# Designing an antibody against the helicase domain of PriA

How does a binder grip a surface where oily and charged side chains lie side by side? Aromatic rings offer packing, but nearby lysines, arginines and carboxylates need polar partners or access to water. That is the problem at this largely helical site on the helicase ATP-binding domain of PriA, the replication restart protein of Bacillus subtilis.

Target: TLDSDEHKVFLLHGVTGSGKTEIYLQSIEKVLAKGKEAIVLVPEISLTPQMVNRFKGRFGSQVAVMHSGLSTGEKYDEWRKIHRKEVRLVVGARSAIFAPFENLGMIIIDEEHESSYKQEEMPRYHAKEVAIKRAEHHSCPVVLGSATPTLESYARAQKGVYELLSL

Starting antibody Fv: VH: QVQLQQSGTELKKPGASVKISCKATGYFFKSSFMEWIKQRPGHGLEWIGEILVVFSLTNYNENFKGKATFTANTSSNTVYMQLSSLTSEDSAVYYCARFTGSLSLGYWGQGTLVTVSA VL: DIVMTQSQKFMSTSVGDRVSVTCKASQNVKNYLAWYQEKPGQSPKTLIYSASNRASGVPDRFTGSASGTDFTLTITNVQSEDLAEYFCQQHYGRQSTFGGGTKLEIK

Modelled complex:
């Protein structure tokens, strides 16, 4: 269901340890097999070496990682990899939603309830809103993962605006 | 559709400074490497440098360090290049351009003529 | 700095001819090489990216090739609208550089 070529927002509801990450990995595998690209947003605090290693272990050199611990030069070099088509997957925090992929096939936002996805400083934006707009442009799915979905997201799933997937 | 609209022709005296704007219309301004290029008659194209807008990271050609300064205003989708301490050698057409996933400068502004004369 | 050398500053040809514009890199730039066309009164536009890939809308008569550090833009069946200056650009290094340009004149 997550490999649709349509702009569709899925709310993936599952507790920690329920298999959400493996669903992300399998979905990304299908996207990359189609020759398309993917963005995975993870809150900065959740972007651990273990999380990074799961993505790198699965996808090898096809992954760019964007987090606040990178030096200025490292951020520059990682962003260049995306532009140069040396990578087809970015895993990162809020600003990774701006990754310059031109053949985007999926956007995943893990822990979608996290307040850190909203930039309150000017210019203000919310990563979820940007993701939905990008996905509409590229006609690809957005997957919002959470053990504790926001009331807004849950209400949208109840109204059928988002498709709820429970684990 | 991405389009790049530059500010108009500038006539300046030696020693002055000039600030050229480049307004992007269209999609995904923040993700861009925005580059600046100088063209003097008989000298071809010269890469001045670039700004990665999302991180406000600049990378200058060594020959233009201290001469050119890049800034961006993300609320107006505009990048700027300021040229300081102008001399006659700064008289040129200046282009802004966007590096794209076609691995080249896929979108170019119309150019801004800067003339420096006493 | 990676120097890009276009040794021919001017070339003259006739409609229907085949012409080759060359560009030599001072060191290996892999395939991080683009070719641009600048027609009189117009901004440059991309012809070739990644050394050999034609940009969208570029006619098949434009071909890019590479051998080591030697890059070639070949134009077959030259048309009158190909009157332009042609530039190579490397973007392998953090310091990007252009070739000096080759002006193509059509008799």
């Amino acid at each position: 269901t997550l490999d649709s070529d349509e702009h569709k927002v899925f709310l993936l509801h599952g507790v920690t340890g329920s298999g959400k990450t493996e669903i992300y990995l399998q979905s990304i595998e299908k996207v990359l097999a189609k020759g398309k690209e993917a963005i995975v947003l993870v809150p900065e605090i959740s972007l651990t070496p273990q999380m990074v290693n799961r993505f790198k272990g699965r996808f090898g050199s096809q992954v760019a990682v964007m987090h606040s611990g990178l030096s200025t030069g490292e951020k520059y070099d990682e962003w260049r990899k995306i532009h140069r088509k040396e990578v087809r997957l970015v895993v990162g925090a809020r600003s990774a939603i701006f990754a310059p992929f031109e053949n985007l096939g999926m956007i995943i936002i893990d822990e979608e309830h996290e307040s850190s996805y909203k930039q309150e400083e000017m210019p203000r934006y919310h990563a979820k809103e940007v993701a939905i707009k990008r996905a509409e442009h590229h006609s690809c799915p957005v997957v919002l993962g959470s053990a504790t979905p926001t009331l807004e997201s849950y209400a949208r799933a109840q109204k059928g605006v988002y498709e709820l997937l429970s684990l | 559709q991405v389009q790049l609209q530059q500010s108009g022709t500038e006539l300046k005296k030696p020693g002055a400074s000039v600030k050229i704007s480049c307004k992007a219309t269209g999609y995904f301004f923040k993700s861009s490497f925005m580059e600046w290029i100088k063209q003097r008659p008989g000298h071809g194209l010269e890469w001045i440098g670039e700004i990665l807008v999302v991180f406000s990271l600049t990378n200058y050609n060594e020959n233009f360090k201290g001469k050119a300064t890049f800034t961006a205003n993300t609320s107006s989708n505009t990048v700027y290049m300021q040229l300081s301490s102008l001399t006659s050698e700064d008289s040129a057409v200046y282009y802004c351009a966007r590096f794209t996933g076609s691995l080249s400068l896929g979108y170019w502004g119309q150019g801004t003529l800067v003339t420096v004369s006493a | 700095d990676i120097v890009m050398t276009q040794s021919q500053k001017f070339m003259s040809t006739s409609v229907g001819d085949r012409v080759s514009v060359t560009c030599k890199a001072s060191q290996n730039v892999k395939n991080y090489l683009a070719w641009y066309q600048e027609k009189p009164g117009q901004s440059p536009k991309t012809l070739i990216y990644s050394a050999s890939n034609r940009a969208s809308g570029v006619p098949d008569r434009f071909t890019g090739s590479a051998s080591g550090t030697d890059f070639t833009l070949t134009i077959t069946n030259v048309q009158s609208e190909d009157l332009a200056e042609y530039f190579c650009q490397q973007h392998y290094g953090r310091q990007s550089t252009f070739g000096g340009g080759t002006k193509l004149e059509i008799k």

All structures and outcomes here come from computation, not from experiment. Numbering runs sequentially along each chain, without an antibody numbering scheme. Antibody residues are marked VH or VL, and unmarked residues belong to PriA.

At the start, VH CDR-H1 lies against Phe98 and Arg134, and CDR-H2 covers Tyr76 and Trp79. CDR-H3 and VL meet a polar stretch running from Arg80 to Glu86. The starting design is the first running best.

## 1. VH Thr100Asn

VH Thr100, in CDR-H3, only grazes His83 and Glu102. The mutation is predicted to be neutral and is not kept. Asparagine is just as marginal a contact, so one small polar side chain probably serves as well as the other.

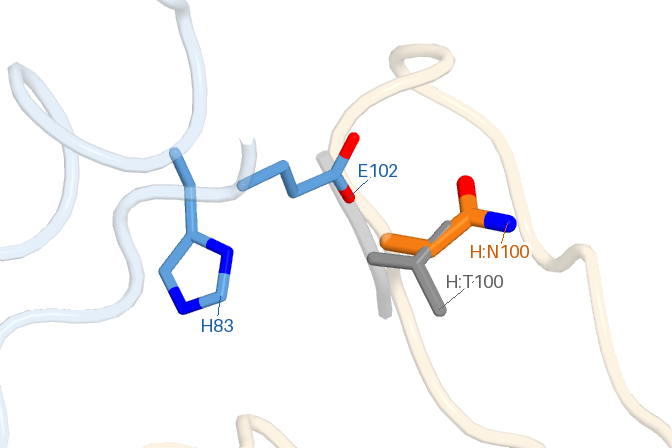
VH Thr100Asn beside His83 and Glu102, with the old side chain gray, the new one orange and target residues blue. Only one of the repeated predictions is pictured each time, with dashes for its possible hydrogen bonds; the discussion ignores those that don't recur across predictions.

## 2. VH Gly101Pro

VH Gly101, next along the loop, hydrogen-bonds through its backbone to Lys85 and Glu102. The modelled interface is about as good with proline, and glycine stays.

Proline, which has no backbone NH, replaces those bonds with packing against His83, Lys85 and Glu102. VH Ser102 picks up bonding to Glu102, while VL loses backbone bonds to Arg84. Gains and losses appear to cancel.

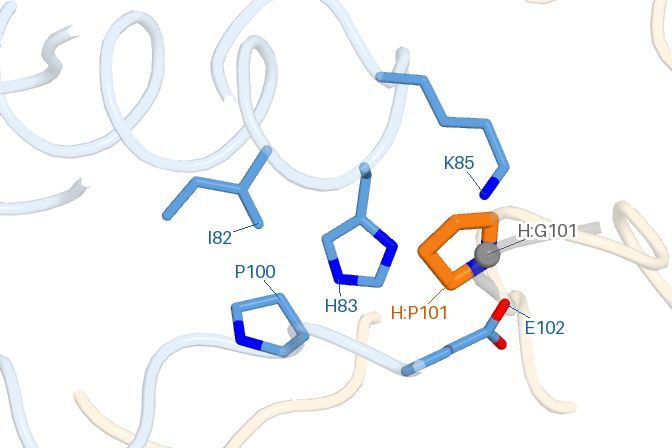
VH Gly101Pro with Ile82, His83, Lys85, Pro100 and Glu102.

## 3. VH Lys30Leu

VH Lys30, in CDR-H1, rests against Phe98. The leucine variant is a better predicted binder and becomes the running best.

Leucine keeps the Phe98 contact and also reaches Pro123. A branched hydrocarbon probably suits these nonpolar rings better than a flexible chain whose charged tip needs water.

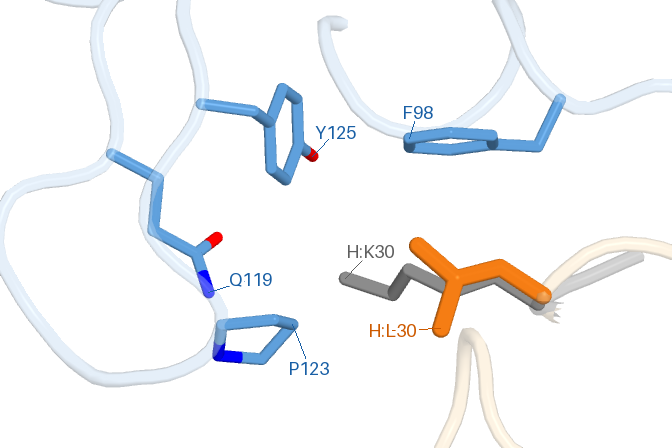
VH Lys30Leu with Phe98, Gln119, Pro123 and Tyr125.

## 4. VH Tyr27Ile

VH Tyr27, also in CDR-H1, brushes Lys133 and Arg134. The change is predicted to be neutral, so tyrosine remains.

Isoleucine makes no lasting contact with PriA, and VH Ser31 loses its backbone bonds to Trp79 and His83. In this background, the ring's light touch seems to contribute little.

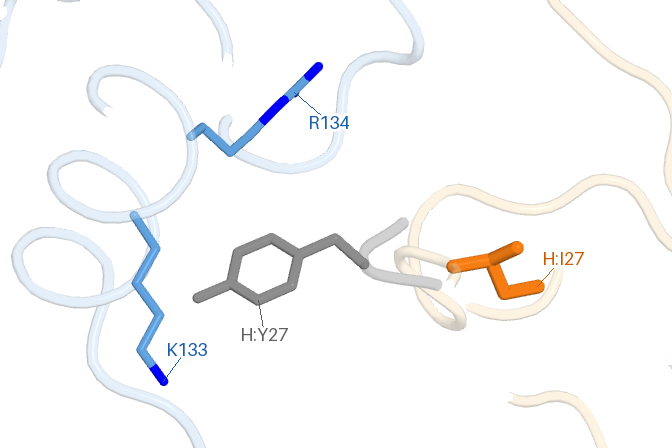
VH Tyr27Ile near Lys133 and Arg134.

## 5. VH Gly101His

In the running best, the VH Gly101 backbone bonds to Glu102. Histidine leaves the modelled interaction essentially unchanged and is not adopted. It both hydrogen-bonds to Glu102 and lies against it, so the loop evidently has room for a ring without profiting from one.

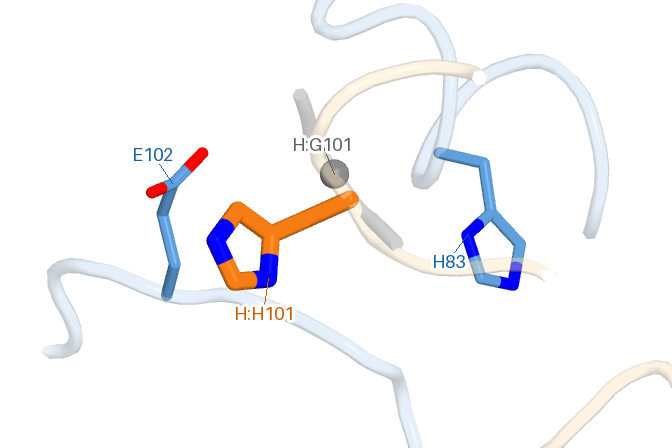
VH Gly101His with His83 and Glu102.

## 6. VL Tyr92Phe

VL Tyr92, in CDR-L3, binds Arg80 and Arg84 through its backbone. Removing the hydroxyl is predicted to be neutral, and the running best stands. Phenylalanine preserves the same bonds, as expected when the main chain does the work.

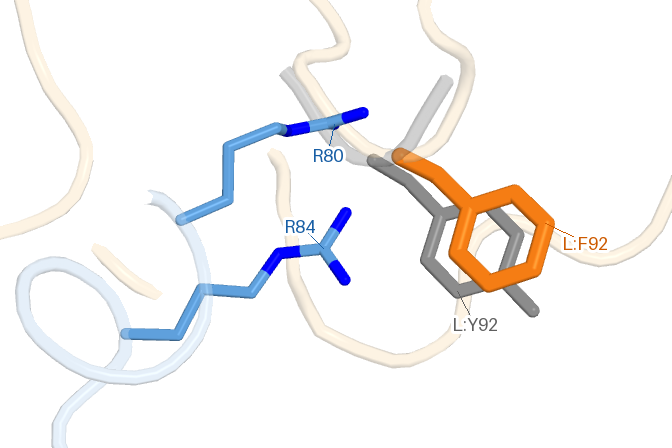
VL Tyr92Phe with Arg80 and Arg84.

## 7. VH Ser31Met + VH Tyr107Phe

VH Ser31, in CDR-H1, touches Phe98 and makes backbone hydrogen bonds to Trp79 and His83. VH Tyr107, in CDR-H3, has no stable contact with PriA. The modelled interface improves, and both mutations are carried forward.

VH Met31 gives up those bonds but packs against Phe98, Pro100 and Arg134, while VH Phe107 stays clear of the target. Nearby, VH Phe28 gains Lys133 and VH Leu30 gains Tyr125. A flexible, nonpolar methionine filling out this patch is a plausible explanation, but neither mutation is tested alone, so the credit cannot be assigned.

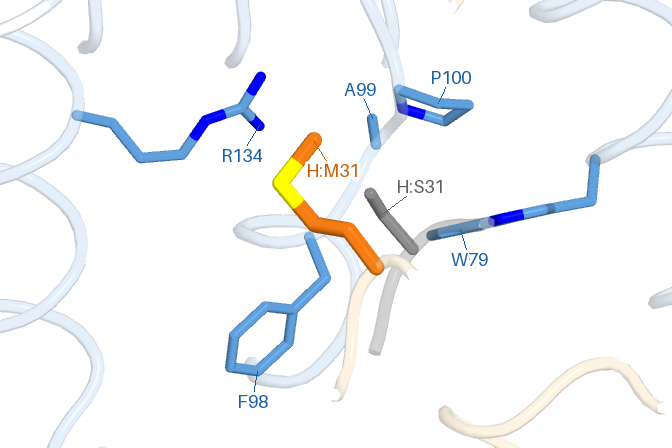
VH Ser31Met with Trp79, Phe98, Ala99, Pro100 and Arg134.

## 8. VH Tyr27Ser

In the current running best, VH Tyr27 lies against Arg134 and His137. With serine the modelled interaction gets much weaker, and the mutation is dropped.

Serine has no persistent target contact, and VH Phe28 now touches His137. The ring may support the placement of CDR-H1. Isoleucine was tolerated earlier, perhaps because it retains nonpolar bulk, or because tyrosine was then less engaged.

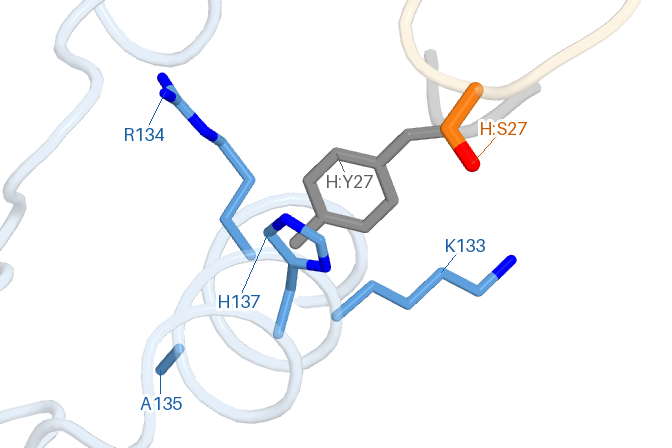
VH Tyr27Ser with Lys133, Arg134, Ala135 and His137.

## 9. VH Phe28Tyr

VH Phe28, in CDR-H1, nestles among Phe98, Val130, Lys133 and Arg134. Adding a hydroxyl is predicted to be deleterious, so phenylalanine stays.

Tyrosine leaves all of these partners for His137, and VH Leu30 loses Tyr125. The pocket, probably lined by the hydrocarbon stems of the basic residues, seems to lack either room or a partner for the hydroxyl.

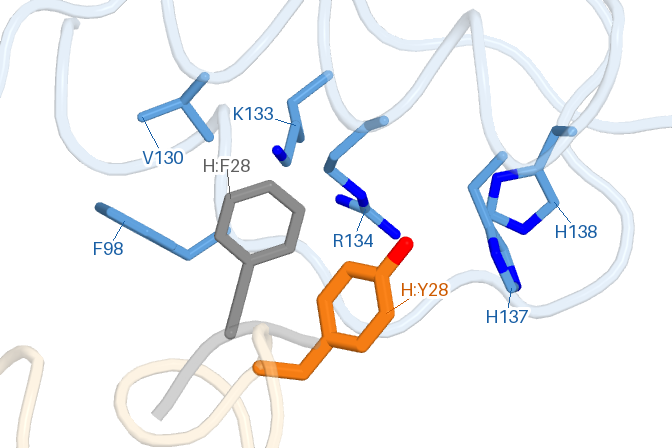
VH Phe28Tyr with Phe98, Val130, Lys133, Arg134, His137 and His138.

## 10. VH Tyr27Gln

This trial again replaces the VH ring that contacts Arg134 and His137. The glutamine variant is a poorer predicted binder and is set aside.

Glutamine only skims His137. It costs less than serine does, which suggests that length helps but cannot replace a broad aromatic face in this background.

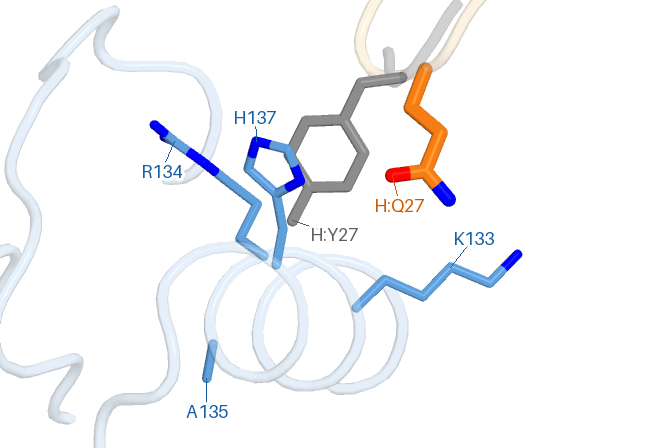
VH Tyr27Gln with Lys133, Arg134, Ala135 and His137.

## 11. VH Phe28Asn + VH Leu30Glu

VH Phe28 contacts Phe98, Val130, Lys133 and Arg134, while VH Leu30 covers Phe98, Pro123 and Tyr125. The modelled interface deteriorates sharply, and the pair is discarded.

The prediction no longer settles on a reliable binding arrangement, so new contacts cannot be described. An amide and a carboxylate are probably poor partners for this oily patch, though their separate effects are unknown.

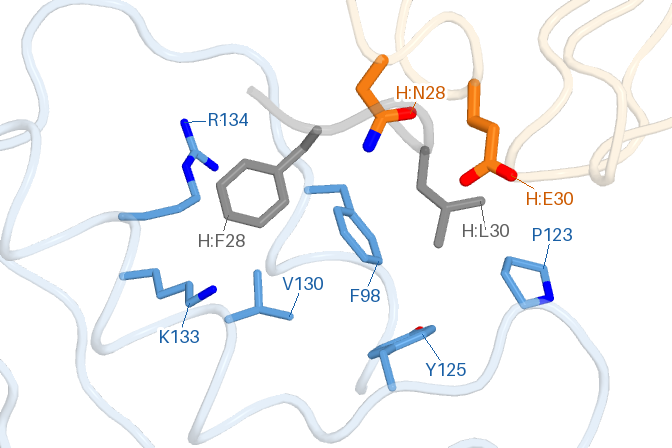
VH Phe28Asn + VH Leu30Glu with Phe98, Pro123, Tyr125, Val130, Lys133 and Arg134.

## 12. VH Gly101Ser

VH Gly101 still offers its backbone to Glu102. Serine is predicted to be deleterious, and glycine is retained.

Serine hydrogen-bonds to Glu102 and, through its backbone, to Lys85. Yet VH Phe28 loses Lys133 and Arg134, and VH Leu30 loses Tyr125, so local bonds may come at the cost of CDR-H1 packing. Size alone is an unlikely cause, since proline and histidine were tolerated in earlier backgrounds.

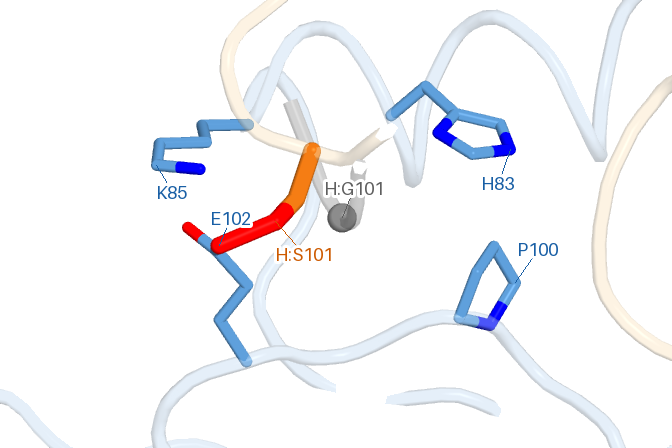
VH Gly101Ser with His83, Lys85, Pro100 and Glu102.

## 13. VL Tyr92Gly

VL Tyr92 holds Arg80 and Arg84 by backbone hydrogen bonds. Removing the whole side chain is predicted to be beneficial, and this design becomes the running best.

VL Gly92 keeps the bond to Arg84 but not to Arg80, and VH Gly101 gains a backbone bond to His83. These contacts do not clearly explain the gain. Since phenylalanine was neutral, losing the ring or freeing the backbone may be what matters.

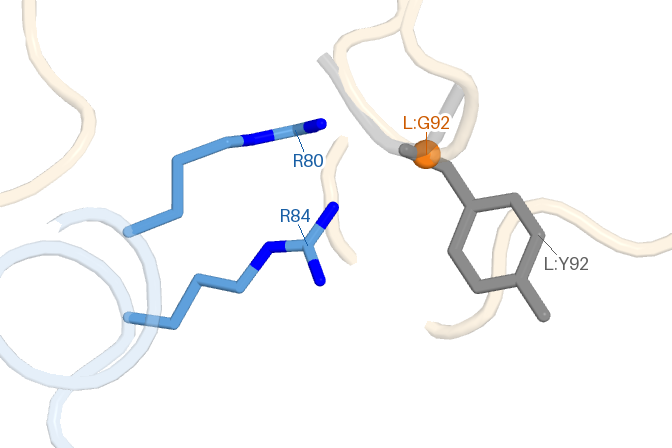
VL Tyr92Gly with Arg80 and Arg84.

## 14. VH Leu52Ile

VH Leu52, in CDR-H2, sits against Trp79. With its isomer the modelled interaction gets stronger, and the mutation is kept.

Isoleucine touches Tyr76 as well as Trp79, although VH Phe33 loses Tyr76 and VH Phe55 loses Lys75. Branching closer to the backbone probably fits this aromatic pair better, with no change in size or charge.

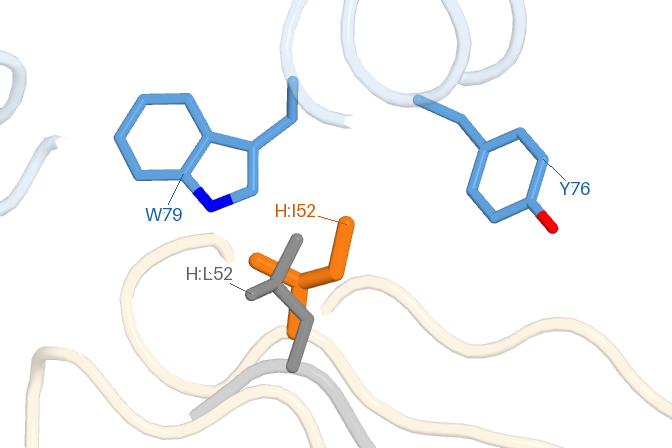
VH Leu52Ile with Tyr76 and Trp79.

## What this site asks of a binder

The best design overall comes from trial 14 and carries VH Lys30Leu + VH Ser31Met + VH Leu52Ile + VH Tyr107Phe + VL Tyr92Gly. It is a far better predicted binder than the start, and its interface is modelled with confidence.

Final design: VH: QVQLQQSGTELKKPGASVKISCKATGYFFLMSFMEWIKQRPGHGLEWIGEIIVVFSLTNYNENFKGKATFTANTSSNTVYMQLSSLTSEDSAVYYCARFTGSLSLGFWGQGTLVTVSA VL: DIVMTQSQKFMSTSVGDRVSVTCKASQNVKNYLAWYQEKPGQSPKTLIYSASNRASGVPDRFTGSASGTDFTLTITNVQSEDLAEYFCQQHGGRQSTFGGGTKLEIK

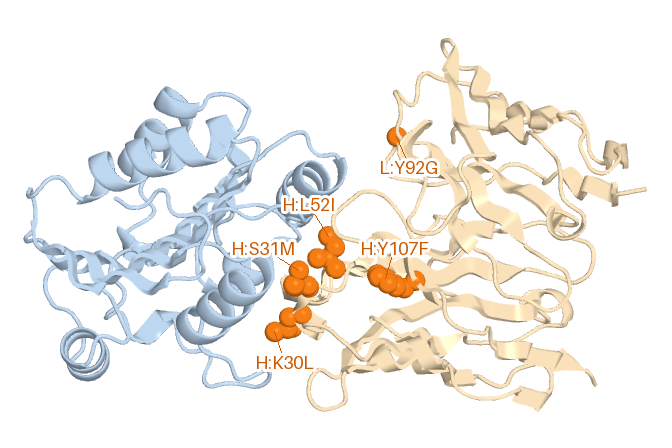
The whole final complex, with PriA pale blue, the antibody pale orange and side chains that differ from the start as orange spheres.

The predictions favor a nonpolar CDR-H1 around Phe98. VH Phe28 fills the pocket by Val130, VH Leu30 reaches Pro123 and Tyr125, and VH Met31, tested only alongside VH Phe107, covers Pro100. In this setting, tyrosine at VH 27 is preferred to serine or glutamine.

Over Tyr76 and Trp79, the models favor isoleucine at VH 52. It works alongside VH Val54, Phe55 and Leu57, while VH Glu50 and Asn59 hydrogen-bond to Tyr76, although none of these neighbors is varied.

The polar stretch is held largely by backbone hydrogen bonds from CDR-H3 and CDR-L3, supplemented by a salt bridge from VL Arg94 to Asp77. Glycine is favored at VL 92, and nothing tried surpasses it at VH 101.

The predictions argue against a hydroxyl on the VH 28 ring, polar replacements at VH 28 and 30 together, and added hydrogen bonds that come at the expense of packing around Phe98.